The target is a peptidase M48 domain-containing protein from Bacillaceae. Its binding site spans loops and helices, mixing acidic side chains with hydrophobic patches.

Target sequence: MTKKRFDLTIELPNREEDKRPWYEEVVQDAQERISIFAKNHHWDEHVTTPLVKKVHVFDSKEQFDDKVKEALDVDPEVELPLTVSGIVINGTLTVVTPEIYAANYKAGQEERAYEKLLAHEMAHELHIRILHGEEDLMGPRWFFEGFALYAANQFSETTLNLTDENIQEIVTSDKSVTYAYYRLLMDELLRHINLNEAVEHAKKADFEDKVKNVLKV

The starting design is a helical minibinder of 91 residues: MRTREELIEELEALAEELEKIPKKGKSEEDAALIRLLRRRASEIYKNNPRRAALILLKRQGRAIKAGNKEREAFLKEIYEELMGVREEEEQ

Co-folded model of the target and the binder:
């Protein structure tokens, strides 16, 4: 078993310090999950260094929101959604505790949910590295969230069903749906084209038309 | 090809036009303008939803500081449509 994989910093609130060995292991497990994923898709050159430099854990959603808004230079009076649980800004993965994640979001109740949350945010960083830092080329939200959900293997056991109406709404509309539908849509797309092709198509202005054609909708 | 900054400035300009429409007594022209503004926001979202979301959050902050509740509500609505963090439905 490989014990020391990447050198990164974990900043914990005082209440979580006695769990530091667990946080160290789950962070390495999340990185390993995405490293294996990248290797399987011939993106291993993008995971030779840690996907994040630091993980900063918060045991208060309010303090998490304040930190995120500060880092993004957003007014503290702006309200962030309750379900925002992690984000990478300048190499720091800012994240809530497993308990807050599970309380605020159904995905937080899945098997290995916290590892998958960390992996989801790391997958965004992988996606950005694949694009050589060009975040503008990640594609529509359903796609870059779908990429991260697929890479982290979130919602793999959802009982929701993807309909043609759902597909049309997601692909053509700016309206949000539950993330489980983004995972299902990604799974459906990948039955027709491989992920590397999908990432390249998502860079282009005609991606919506390409997806509609591939999915016959 | 427009830059992402140019697209976001267009969204802000569209938001300002919406603010001029009185809440009461909206005409058919007002409704058509609202539909146009929403289509433009959707186009900006498709081009760079992550950057659009950040700019919308920053513009909400400016509207709050200016005491402009109509602009704040509009920008929040667009943000939620674009980033739409929804709870998964229970099964």
């Amino acid at each position: 078993m490989t014990k020391k994989r990447f050198d990164l910093t974990i900043e914990l609130p005082n209440r979580e310090e006695d769990k530091r060995p667990w946080y160290e292991e789950v962070v390495q497990d999340a990185q390993e999950r995405i490293s294996i994923f990248a290797k399987n898709h011939h993106w291993d050159e993008h995971v030779t260094t840690p996907l994040v430099k630091k993980v900063h854990v918060f045991d208060s959603k309010e303090q998490f929101d304040d930190k995120v808004k500060e880092a993004l230079d957003v007014d503290p009076e702006v309200e962030l959604p309750l379900t925002v649980s992690g984000i990478v800004i300048n190499g720091t993965l800012t994240v809530v505790t497993p308990e807050i994640y599970a309380a605020n979001y159904k995905a937080g109740q899945e098997e290995r949910a916290y590892e998958k949350l960390l992996a989801h945010e790391m997958a965004h960083e992988l996606h950005i590295r694949i694009l050589h830092g060009e975040e503008d080329l990640m594609g529509p939200r359903w796609f870059f969230e779908g990429f991260a959900l697929y890479a982290a293997n979130q919602f793999s056991e959802t009982t929701l069903n993807l309909t043609d109406e759902n597909i049309q709404e997601i692909v053509t509309s700016d309206k949000s749906v539950t993330y489980a539908y983004y995972r299902l849509l990604m799974d459906e797309l990948l039955r027709h084209i491989n992920l590397n092709e999908a990432v390249e198509h998502a860079k282009k202005a005609d991606f919506e038309d390409k997806v509609k054609n591939v999915l016959k909708v | 090809m427009r830059t992402r900054e140019e697209l976001i400035e267009e969204l802000e300009a569209l938001a300002e036009e919406l603010e001029k429409i009185p809440k009461k007594g909206k005409s058919e022209e007002d409704a058509a303008l609202i539909r146009l503004l929403r289509r433009r926001a959707s186009e900006i979202y498709k081009n760079n939803p992550r950057r659009a979301a950040l700019i919308l959050l920053k513009r909400q902050g400016r509207a709050i500081k200016a005491g402009n509740k109509e602009r704040e509500a509009f920008l929040k609505e667009i943000y939620e449509e674009l980033m739409g963090v929804r709870e998964e439905e229970e099964q």

All interfaces here are modelled, and the effects on binding are predicted from those models, not measured. Each mutant is an edit to the binder, made on the current lead and compared with it.

Leu57Val scores below the starting design. Leu57, in helix 3, rests against the target's Val74 and Leu80. The shorter valine may not reach this hydrophobic patch, though the mutant cannot be placed reliably enough to tell.

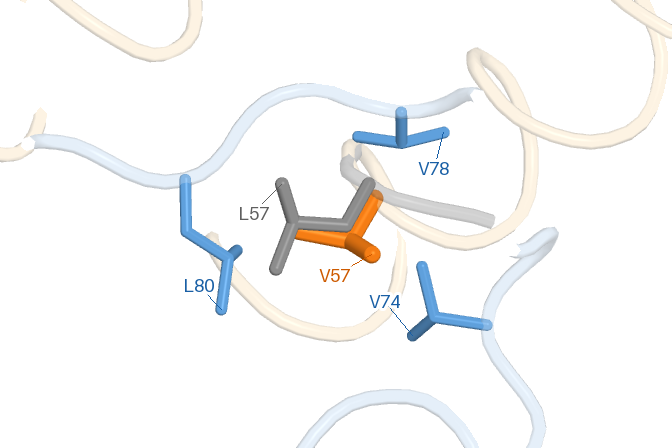
Leu57Val overlaid on the earlier pose, with the old side chain gray, the new one orange and target Val74, Val78 and Leu80 blue. Throughout, dashed lines are the polar contacts of just the one model drawn; the text goes by what most predictions agree on, which may be fewer bonds.

With Lys65Leu, also in helix 3, predicted affinity falls. Lys65 forms a salt bridge with the target's Asp75. The mutant's binding mode is uncertain, but leucine has no charge to offer that carboxylate, a likely reason for the drop.

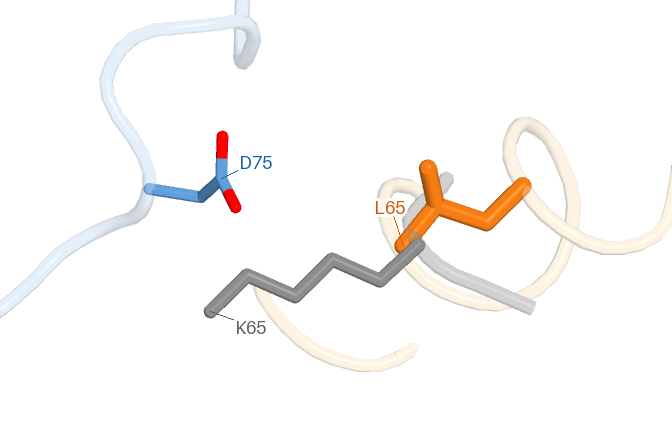
Lys65Leu overlaid on the earlier pose, beside target Asp75.

Arg50Trp is predicted to impair binding. This helix 3 arginine pairs with the target's Glu135 while lying against Met138 and Phe144. Tryptophan offers nonpolar surface but cannot form the salt bridge, and no dependable pose emerges for it.

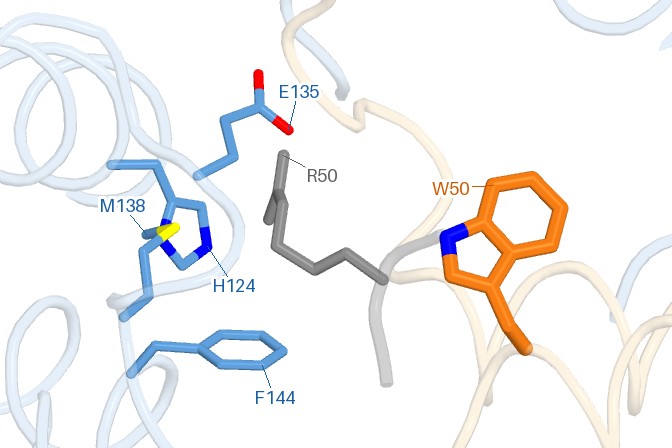
Arg50Trp overlaid on the earlier pose, with target His124, Glu135, Met138 and Phe144.

Glu81Arg, in helix 4, lowers predicted affinity. Glu81 only grazes the target's Asp174 and Ser176, and the mutant's placement is unresolved. Such light contacts do not explain the cost of reversing the charge.

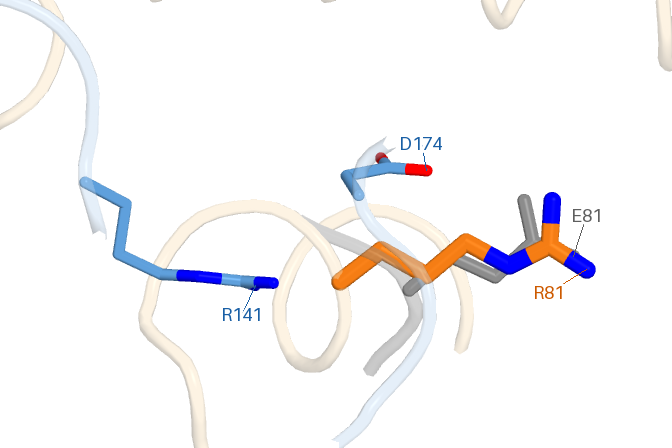
Glu81Arg with target Arg141 and Asp174.

Glu72Tyr raises predicted affinity and becomes the current lead. The helix 4 glutamate has no lasting target contact, whereas tyrosine brushes the target's Glu77, Val78 and Glu79. Removing a negative charge beside this acidic loop may ease repulsion. Elsewhere, binder Arg4 gains a salt bridge to target Asp136, and binder Glu87 settles against target Val177.

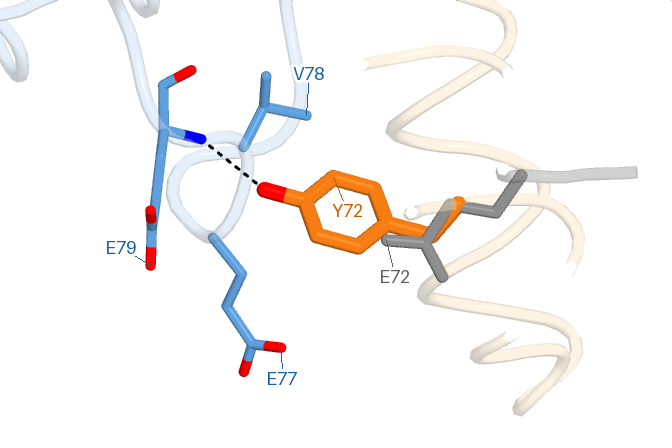
Glu72Tyr beside target Glu77, Val78 and Glu79.

Lys46Ile, in helix 2, scores below the current lead. Lys46 forms a salt bridge with target Glu208 and a hydrogen bond to the backbone of target Val171. Isoleucine can make neither, which probably explains the loss, although its own contacts cannot be read with confidence.

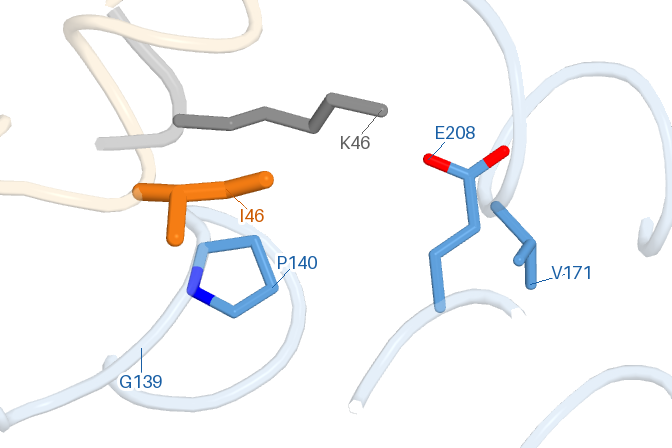
Lys46Ile with target Gly139, Pro140, Val171 and Glu208.

With Arg50Tyr, predicted affinity falls sharply. Arginine's pairing with target Glu135 is given up, and the pose is too uncertain to show whether tyrosine still meets target Met138 and Phe144. Both aromatic replacements lose ground, suggesting that this position needs charge and flexibility as well as packing.

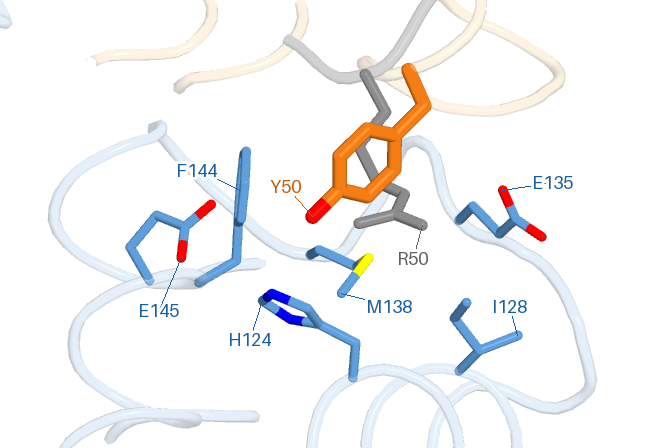
Arg50Tyr among target His124, Ile128, Glu135, Met138, Phe144 and Glu145.

Tyr45Val leaves predicted affinity about level and is not carried forward. Tyr45, in helix 2, leans on target Arg141, while valine makes no consistent contact. The salt bridge from binder Arg4 to target Asp136 also goes, as does the contact of binder Gln91 with target Thr178. These interactions appear dispensable here.

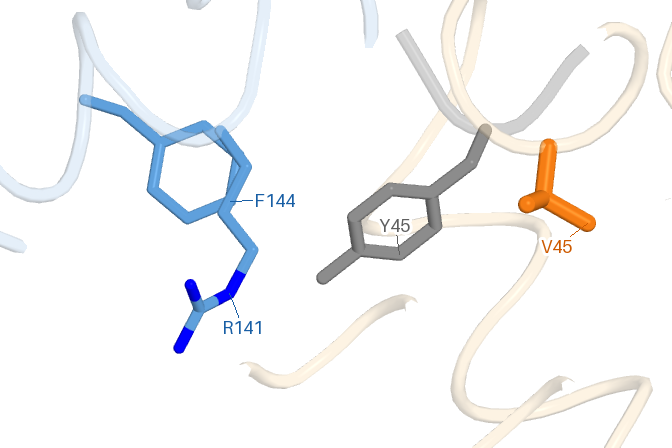
Tyr45Val near target Arg141 and Phe144.

Glu88Gln is predicted to improve binding and joins Glu72Tyr in the current lead. In helix 5, glutamate both touches and hydrogen bonds to target Tyr105. Glutamine stays against that residue but moves its hydrogen bond to target Thr83. A neutral amide, able to donate as well as accept, may suit this spot better. The gain comes even though binder Arg4 loses its salt bridge to target Asp136.

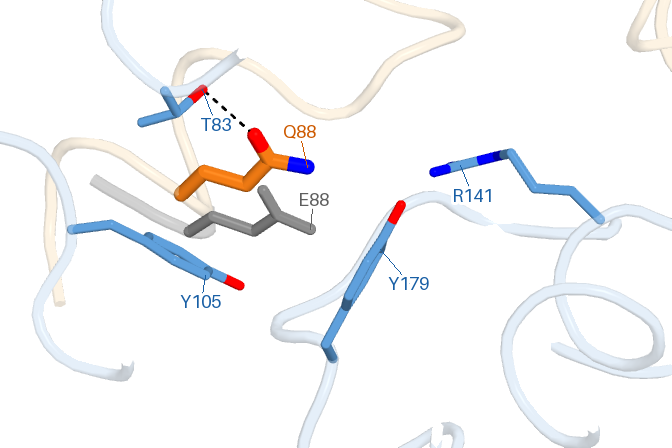
Glu88Gln with target Thr83, Tyr105, Arg141 and Tyr179.

Ile44Leu scores about the same as the current lead and is not kept. Neither side chain at this helix 2 position engages the target steadily, consistent with a neutral swap between similar hydrophobic residues.

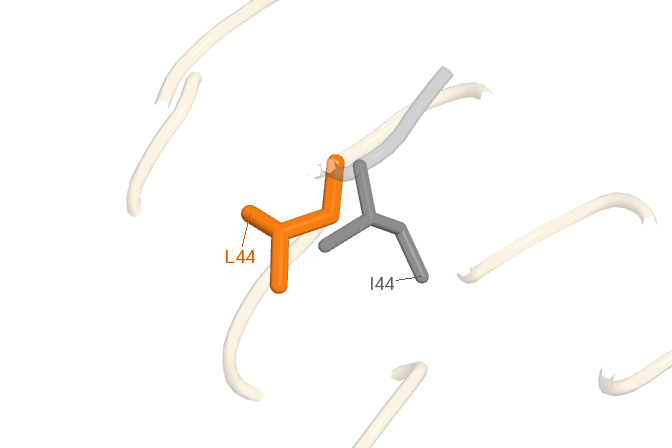
Ile44Leu, with no target residue close enough to draw.

Gln91Glu makes no appreciable difference to predicted binding, so glutamine stays. At the binder's C-terminus, Gln91 skims the target's Tyr105, Lys106, Ala107 and Thr178. Glutamate sits against that threonine, and binder Pro49 gains contact with target Arg141, without evident net benefit.

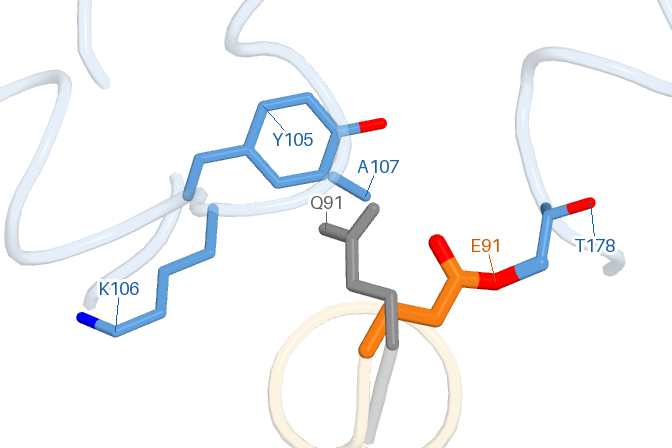
Gln91Glu near target Tyr105, Lys106, Ala107 and Thr178.

For Leu54Gln, in helix 3, predicted affinity falls. Leucine nestles against target Leu72, which glutamine hardly reaches. A polar amide is probably a poor partner for that nonpolar side chain, and a new contact between binder Pro49 and target Arg141 does not compensate.

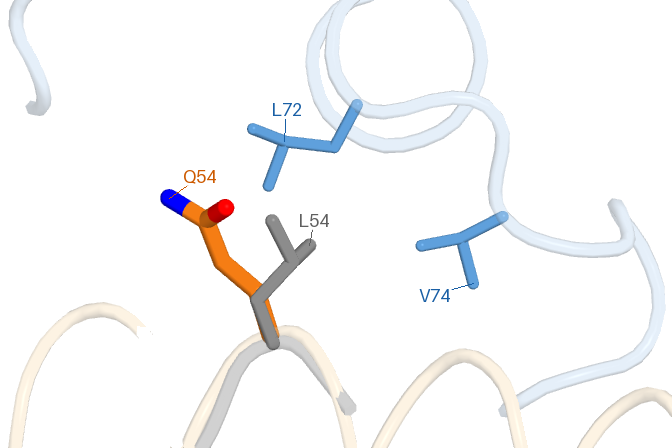
Leu54Gln beside target Leu72 and Val74.

Lys58Glu is predicted to impair binding. The helix 3 lysine lies against target Asp73, while glutamate holds no stable contact, plausibly because like charges repel. Binder Gln88 picks up a contact with target Tyr179, but this does not offset the loss.

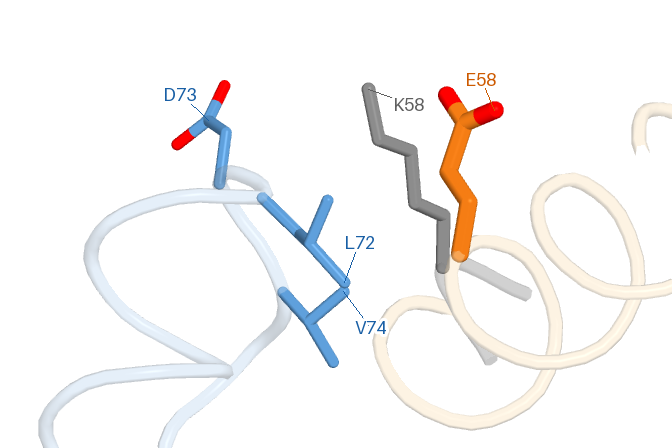
Lys58Glu with target Leu72, Asp73 and Val74.

Tyr79Met scores below the current lead. From helix 4, tyrosine packs against target Pro81, a contact that methionine does not maintain. A flat aromatic ring likely fits the proline better than a flexible chain does.

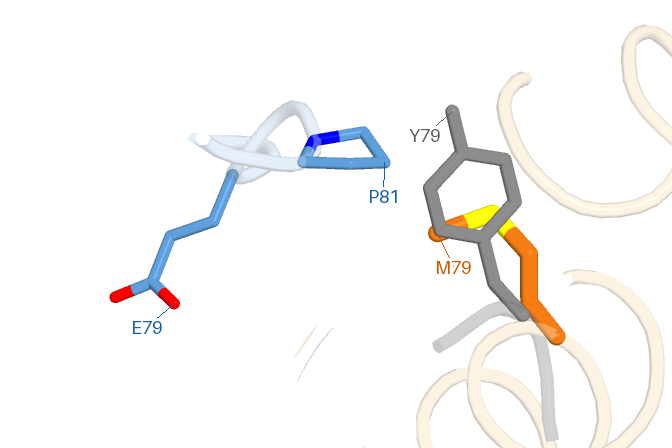
Tyr79Met near target Glu79 and Pro81.

With Leu37Phe, predicted affinity rises sharply, and the edit enters the current lead. Neither residue at this helix 2 position has a persistent target contact. Elsewhere, binder Asn48 gains a hydrogen bond to target Asp136, and binder Pro49 comes against target Arg141. The larger ring may adjust the binder's own packing and so position the start of helix 3, but the contacts do not establish this.

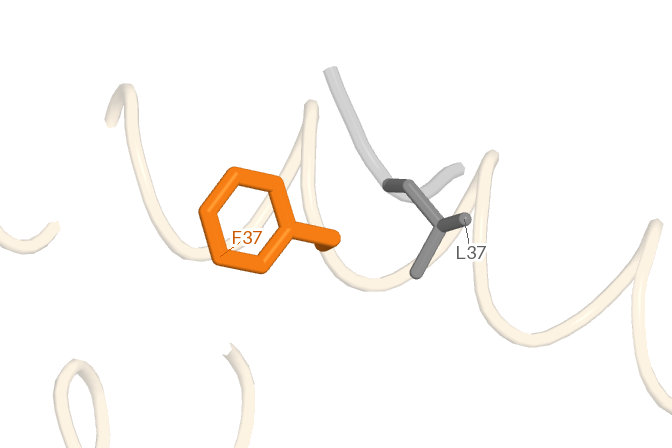
Leu37Phe, with no target residue near enough to show.

Arg51Leu scores far below the current lead. Arg51, in helix 3, forms a salt bridge with target Asp136, whereas leucine finds no regular partner. The neighboring binder Arg50 also loses its packing against target Met138. Binder Arg4 now pairs with the aspartate without rescuing the design, suggesting that Arg51 helps seat its helix as well as supplying charge.

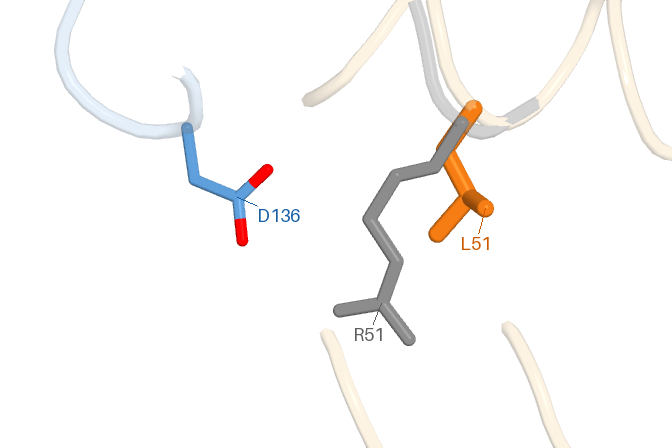
Arg51Leu beside target Asp136.

The best design overall is Leu37Phe/Glu72Tyr/Glu88Gln. It scores far above the starting design, and its interface is predicted with confidence.

Final sequence: MRTREELIEELEALAEELEKIPKKGKSEEDAALIRLFRRRASEIYKNNPRRAALILLKRQGRAIKAGNKERYAFLKEIYEELMGVREQEEQ

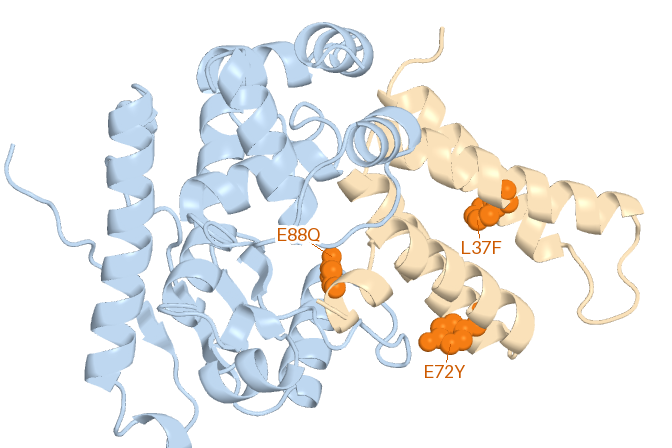
The final complex, with the target pale blue, the binder pale orange and the Leu37Phe/Glu72Tyr/Glu88Gln side chains as orange spheres.

Against this target, the predictions favor an interface centered on helix 3, with basic side chains facing the target's acids. Binder Arg50 and Arg51, paired with target Glu135 and Asp136, are the costliest to replace among the positions tested. Lysines at binder positions 46, 58 and 65 meet target Glu208, Asp73 and Asp75, respectively. For nonpolar packing, the models prefer leucine at 54 against target Leu72, leucine at 57 against target Val74 and Leu80, and tyrosine at 79 against target Pro81.

Around that center, they favor tyrosine at binder position 72 and glutamine at 88 over glutamate, and strongly favor phenylalanine at 37 despite its lack of steady target contact. Binder positions 44, 45 and 91 tolerate the edits tried. The predictions argue against trading the basic contacts for aromatic, aliphatic or acidic residues, shortening binder Leu57, making position 54 polar, removing the ring at 79, or reversing the charge at 81.